Q: The target is a Tat pathway signal sequence domain protein from Actinomycetes.

Target sequence: MSVSRFVKHTVPVALGGALATIALATAPASAASSGYVYSSGRGAEGWYYYGNGRVYANDIKVDGFGAVTQIFADDGRRLLTSVKDTGAKNGGSWKTPILFEGYHKIRACVYKTGHAPTKCGAMTRWHVD

Starting minibinder: SSSSAELERRRRKLQSDLARMRARMAAAASSSSGSSDSGDDDDLRKNYAVTYAEGLAQLAALT

Folding the sequences together gives this model.
Amino acid sequence: MSVSRFVKHTVPVALGGALATIALATAPASAASSGYVYSSGRGAEGWYYYGNGRVYANDIKVDGFGAVTQIFADDGRRLLTSVKDTGAKNGGSWKTPILFEGYHKIRACVYKTGHAPTKCGAMTRWHVD
Amino acid sequence: SSSSAELERRRRKLQSDLARMRARMAAAASSSSGSSDSGDDDDLRKNYAVTYAEGLAQLAALT
Repeated sequence: MSVSRFVKHTVPVALGGALATIALATAPASAASSGYVYSSGRGAEGWYYYGNGRVYANDIKVDGFGAVTQIFADDGRRLLTSVKDTGAKNGGSWKTPILFEGYHKIRACVYKTGHAPTKCGAMTRWHVD
Repeated sequence: SSSSAELERRRRKLQSDLARMRARMAAAASSSSGSSDSGDDDDLRKNYAVTYAEGLAQLAALT
């Protein structure tokens, strides 16, 4: 009869504050999401997370631009939803889009208020359940 | 593979999505079209009819 010495170790994370920080800081780029997309120059980061049905935009460069994430139909042309992060919110911005089952495309761009998005990165294709 | 329960789940989700889309468009129509930071809101609005029609076609294929 062998006895396992790995019964349990609980490591308390003693840093208070942001309950949602784990989801944003550790947002999975794996099978639980669309994967991360970035603007050219990587000033903007975007993703869709299956667990909460949210699309996120995160402004990761301090350069006077905001971040925008766009979801298109599978043709890559019909815009279905758009979310902007102006840098006013900690950890990015999100919305809950209505997406039918099927393939979609997602990309990240930067923007300035009142102007069209620029520096748009490549689209990533993923399947919504 | 398609089972009776899986087809029903897909149908119910799609019906719910279409109902939510109708509700969002109705709410947007009752708001004044206001200041928008970009043309993205215009694109979303223009694409609504096509997207809703796509949803109806998908629903018909499940019935």

A: Every structure and binding outcome here is computed, and none is measured.

Q: What happens when the binder changes glutamine 15 to arginine, leucine 44 to valine and valine 50 to glutamate?

A: Predicted affinity increases, and this design becomes the parent. In the binder's second helix, Val50 only rests against the target's Arg78, whereas Glu50 adds a salt bridge. That is the likeliest gain, though the changes are not tested separately. The smaller Val44 keeps leucine's contacts with target Leu79, Leu80 and Thr81. Position 15, in the first helix, makes no lasting contact either way.

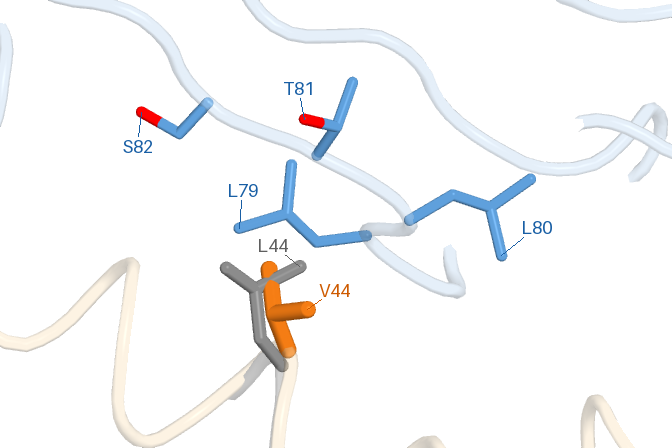
Leucine 44 to valine beside target Leu79, Leu80, Thr81 and Ser82, with the old side chain gray, the new one orange and the target blue. These views use one predicted model apiece and draw its polar contacts as dashes; the discussion ignores those that don't recur across predictions.

Q: What about arginine 20 to glutamate, threonine 51 to isoleucine and glutamate 54 to lysine?

A: This design is predicted to bind far worse. In the second helix, Ile51 still meets target Leu80 and Phe100 but cannot make threonine's hydrogen bond to Arg78. Lys54 loses the salt bridge to that same arginine, so neglecting Arg78 probably costs much. Glu20 stays against target Ile98. Elsewhere, binder Gln58 gains a backbone hydrogen bond to Glu101, while Lys13 loses one to Leu99.

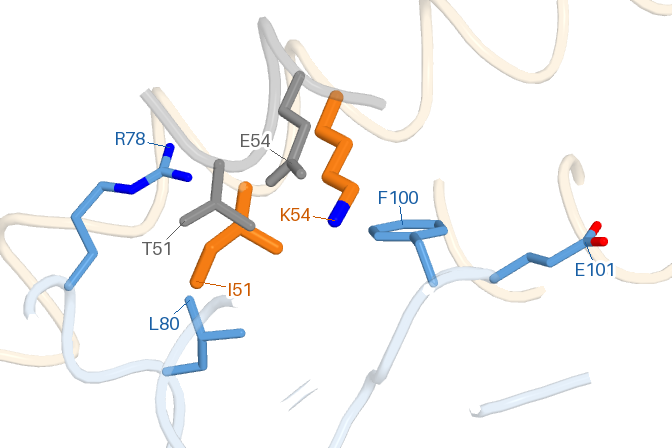
Threonine 51 to isoleucine and glutamate 54 to lysine, with target Arg78, Leu80, Phe100 and Glu101.

Q: And arginine 10 to tryptophan, arginine 20 to methionine and glutamate 54 to arginine?

A: It comes out far behind in the prediction, with no reliable placement on the target. The parent's Arg10, in the first helix, pairs with target Glu101, and its Glu54 pairs with Arg78. Neither replacement has the charge for that, a plausible cause. Whether Met20 could cover target Ile98 as arginine does is unknown.

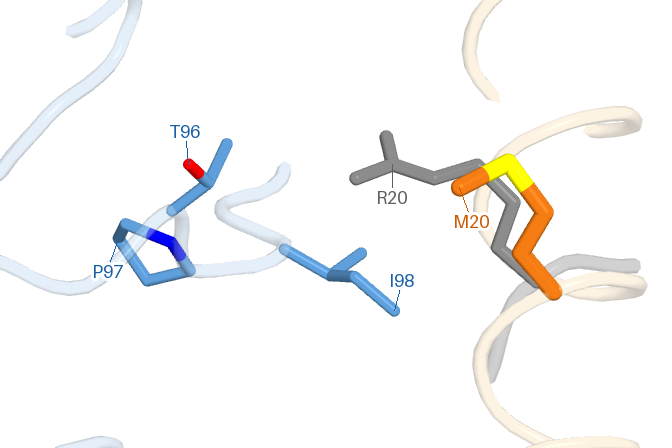
Arginine 20 to methionine, laid onto the parent's pose near target Thr96, Pro97 and Ile98.

Q: How do arginine 20 to glutamate, aspartate 40 to glutamate and asparagine 47 to arginine fare?

A: The result is a much poorer predicted binder. In the second helix, Arg47 touches target Leu79 but loses asparagine's hydrogen bond to its backbone and the contact with Arg78. The parent's Asp40 hydrogen-bonds to target Gln70 and Ser82, while Glu40 here only grazes Lys95. Glu20 still meets Ile98, but binder Arg10 loses its salt bridge. This wider shift cannot be assigned to one change.

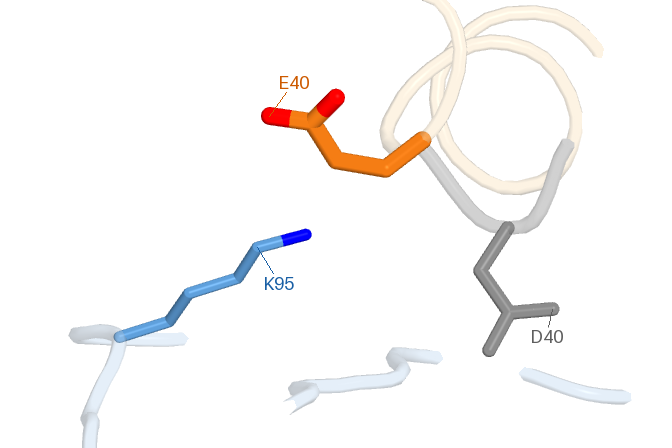
Aspartate 40 to glutamate near target Lys95, with the old binder laid onto the new pose.

Q: What of arginine 10 to alanine, aspartate 37 to glutamine, glutamate 50 to proline and glutamine 58 to tryptophan?

A: Predicted affinity decreases sharply, and the binding geometry is uncertain. Ala10 and Pro50 remove the charges that pair with target Glu101 and Arg78, and proline may also distort the second helix. The parent's Asp37, in the loop, and Gln58, late in the second helix, have only marginal contacts to lose.

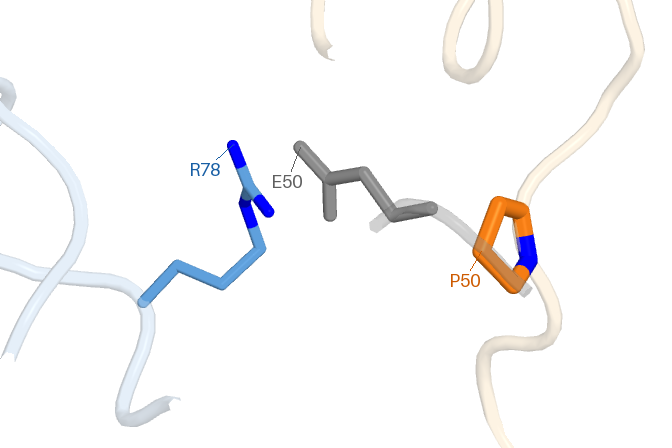
Glutamate 50 to proline, laid onto the parent's pose beside target Arg78.

Q: Suppose the changes are arginine 10 to leucine, lysine 13 to glutamate, aspartate 41 to phenylalanine and glutamate 54 to proline?

A: That design is expected to be a far weaker binder, and its position is unresolved. The parent's Arg10, Asp41 and Glu54 form salt bridges with target Glu101, Lys95 and Arg78, which uncharged replacements cannot do. Glu13 also lacks the group with which lysine donates a hydrogen bond to the target's Leu99 backbone. Any of these could contribute.

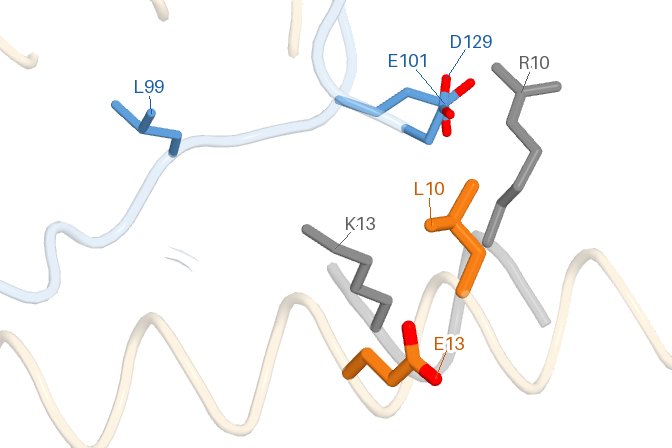
Lysine 13 to glutamate and arginine 10 to leucine, laid onto the parent's pose near target Leu99, Glu101 and Asp129.

Q: How about leucine 14 to tyrosine, serine 38 to phenylalanine, aspartate 40 to histidine and aspartate 43 to leucine?

A: In the prediction it falls far behind. Phe38, in the loop, loses serine's hydrogen bond to target Lys84, and His40 leaves Gln70 and Ser82 to lie against Lys95. Tyr14 reaches target Glu101 as well as Phe100, and Leu43 sits more firmly against Leu79. The added packing apparently does not repay the lost polar bonds.

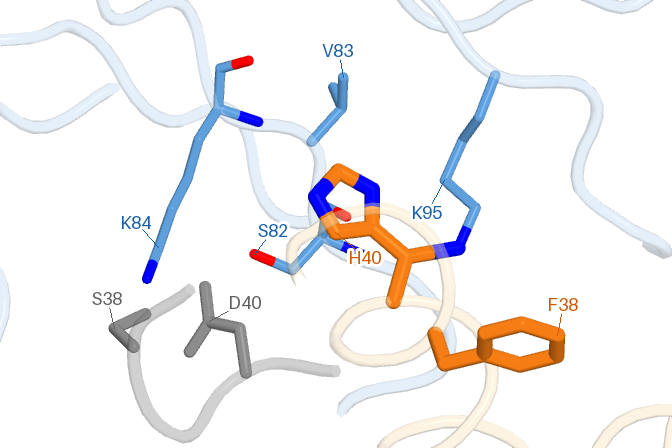
Aspartate 40 to histidine and serine 38 to phenylalanine near target Ser82, Val83, Lys84 and Lys95, with the old binder laid onto the new pose.

Q: What follows from arginine 10 to phenylalanine, aspartate 40 to glutamate and asparagine 47 to histidine?

A: Predicted binding is much worse, with no trustworthy arrangement of the complex. Phe10 cannot pair with target Glu101, and the His47 ring may not reproduce asparagine's hydrogen bond to the Leu79 backbone. Glu40 keeps its negative charge, and its own effect cannot be separated out.

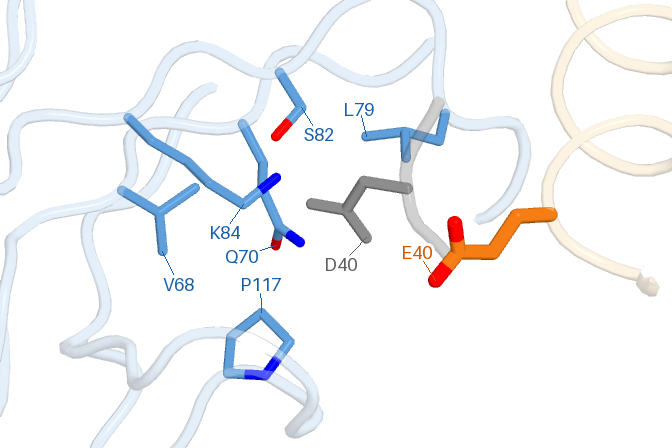
Aspartate 40 to glutamate, laid onto the parent's pose among target Val68, Gln70, Leu79, Ser82, Lys84 and Pro117.

Q: And serine 36 to threonine, aspartate 43 to asparagine and glutamate 54 to aspartate?

A: Predicted affinity is about unchanged, and the parent stays. Although shorter, Asp54 keeps the salt bridge to target Arg78, suggesting that charge matters more than length here. Asn43 brushes target Leu79 as aspartate does, and loop position 36 remains uninvolved.

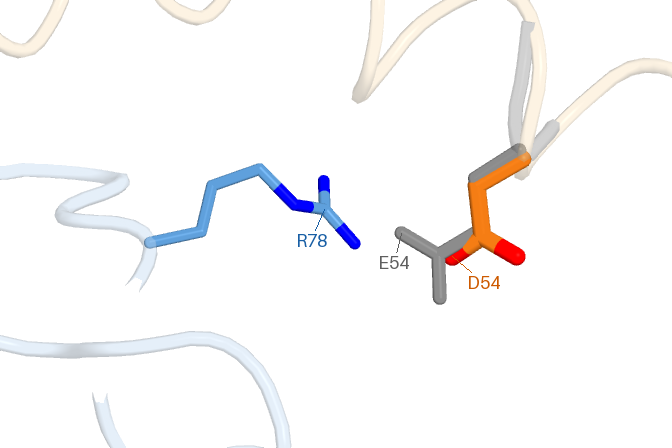
Glutamate 54 to aspartate beside target Arg78.

Q: What do arginine 10 to methionine, leucine 14 to glutamate and aspartate 37 to tyrosine do?

A: They give a far poorer predicted binder that cannot be placed with confidence. Met10 is long like arginine but has no charge for target Glu101. Glu14 puts an acid where leucine covers target Phe100, probably a poor match for that nonpolar ring. The parent's Asp37 only skims target Lys84.

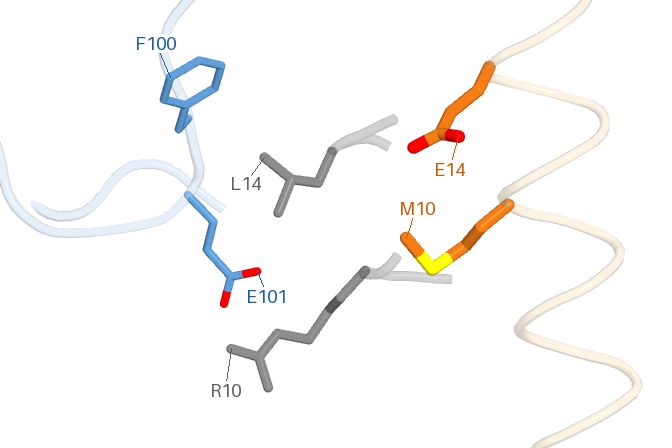
Leucine 14 to glutamate and arginine 10 to methionine, laid onto the parent's pose near target Phe100 and Glu101.

Q: What about arginine 24 to glutamine, aspartate 42 to arginine, aspartate 43 to glutamate and glutamine 58 to methionine?

A: This design is expected to be a stronger binder and becomes the new parent. In the second helix, Glu43 and Met58 turn glancing contacts into real packing against target Leu79 and Phe100, respectively. Covering those nonpolar side chains may explain the gain. It comes even though Gln24, in the first helix, gives up arginine's hydrogen bond to the target's Thr96 backbone and most of its contact with Ile98. Position 42 stays clear of the target.

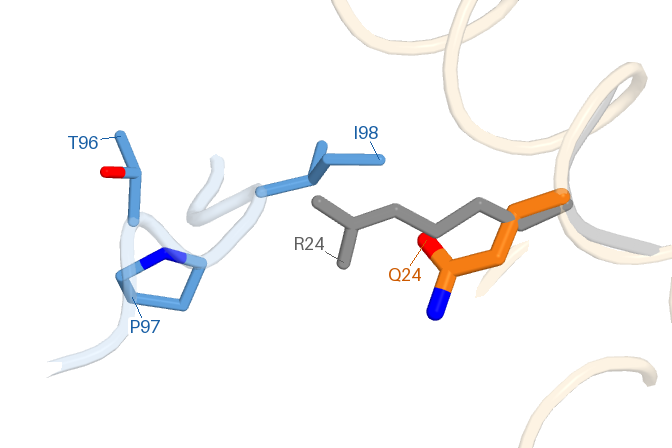
Arginine 24 to glutamine near target Thr96, Pro97 and Ile98.

Q: How does that parent take leucine 14 to isoleucine, glutamine 24 to serine and aspartate 40 to asparagine?

A: Predicted affinity drops steeply. Ile14 loses leucine's contact with target Phe100, perhaps because it branches closer to the backbone. Asn40 retains the hydrogen bonds to target Gln70 and Ser82, but without a negative charge. Ser24 grazes Ile98 as glutamine does. The contacts alone do not clearly explain so large a drop.

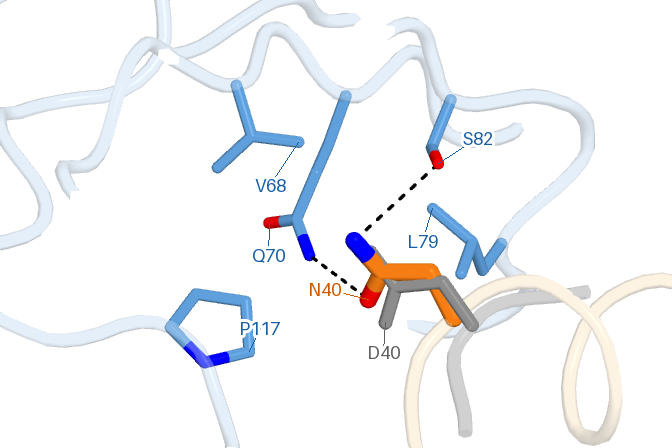
Aspartate 40 to asparagine among target Val68, Gln70, Leu79, Ser82 and Pro117.

Q: And leucine 14 to asparagine, aspartate 17 to tryptophan, methionine 21 to tryptophan and glutamate 43 to tyrosine?

A: The design is predicted to bind much worse, with no dependable pose. The parent's Leu14 meets target Phe100, while Asp17 and Met21, further along the first helix, lie against both Ile98 and Phe100. Tryptophans may crowd this patch, and Asn14 is polar. Tyr43 also adds bulk where glutamate meets target Leu79.

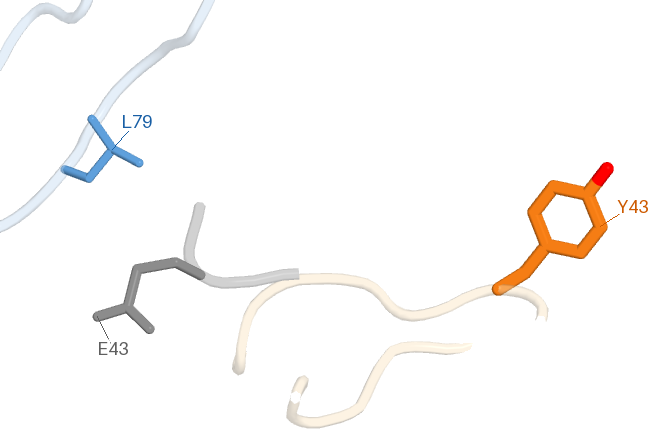
Glutamate 43 to tyrosine, laid onto the parent's pose beside target Leu79.

Q: What happens with glutamate 8 to aspartate, serine 35 to glycine and threonine 63 to glutamine?

A: It comes out level with the parent in the prediction and is not carried forward. These binder positions, in the first helix, the loop and the tail, make no lasting target contact before or after.

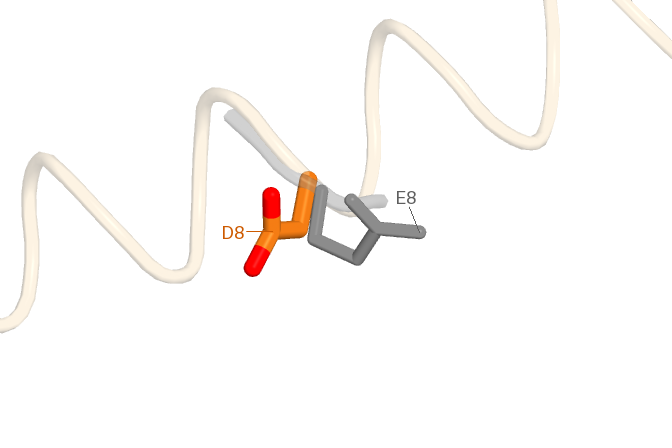
Glutamate 8 to aspartate, with no target residue close enough to draw.

Q: What of arginine 10 to tyrosine, lysine 13 to arginine and leucine 14 to phenylalanine?

A: This is a poorer predicted binder. Tyr10 trades the salt bridge with target Glu101 for a hydrogen bond, which may soften the loss. Arg13 keeps lysine's charge but loses its contacts with the target's Leu99 backbone and Asp129. Phe14 still meets target Phe100, but binder Thr51 no longer does.

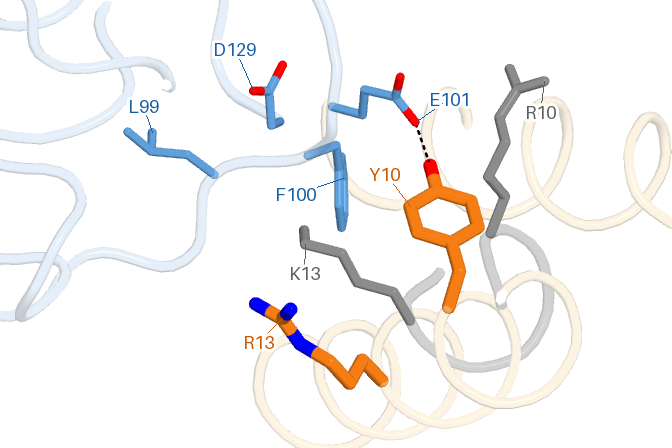
Lysine 13 to arginine and arginine 10 to tyrosine, with target Leu99, Phe100, Glu101 and Asp129.

Q: And alanine 23 to glutamate, aspartate 40 to glutamate and alanine 57 to arginine?

A: Predicted affinity holds about steady, so the parent stays. Glu40 keeps the hydrogen bonds to target Gln70 and Ser82, reaches Pro117 and adds a salt bridge with Lys84, yet the design gains nothing overall. Helix positions 23 and 57 remain off the interface. Since glutamate fits here, the earlier losses with Glu40 probably owe more to the accompanying changes.

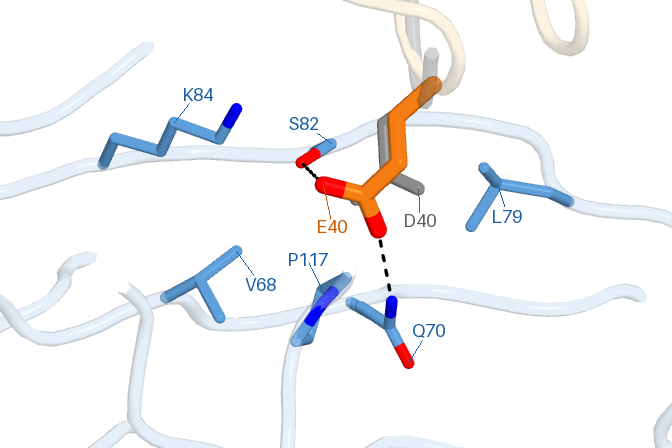
Aspartate 40 to glutamate among target Val68, Gln70, Leu79, Ser82, Lys84 and Pro117.

Q: Which design is best overall?

A: It is the current parent, carrying Arg15, Gln24, Arg42, Glu43, Val44, Glu50 and Met58. It is predicted to bind better than the start, with a confidently modelled interface.

Final sequence: SSSSAELERRRRKLRSDLARMRAQMAAAASSSSGSSDSGDDREVRKNYAETYAEGLAMLAALT

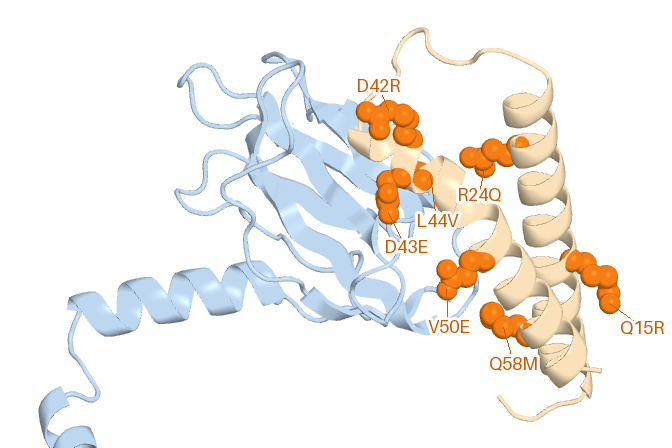
The final complex, with the target pale blue, the binder pale orange and side chains that differ from the start as orange spheres.

Q: What does this target want from a binder?

A: The predictions favor polar and charged partners around nonpolar packing, though grouped changes leave each position's share uncertain. Target Arg78 suits acids at binder positions 50 and 54, plus Thr51's hydrogen bond. Target Glu101 suits Arg10, Lys95 suits Asp41, and Gln70 and Ser82 accept either acid at 40. Binder Lys13 and Asn47 supply hydrogen bonds to the target's backbone.

Over target Ile98 and Phe100, the favored design places Leu14, Asp17, Leu18, Arg20, Met21 and Met58, with Glu43 and Val44 against Leu79. The predictions argue against removing or reversing paired charges, replacing Leu14, putting proline in the second helix, or crowding the Ile98 and Phe100 patch with tryptophans.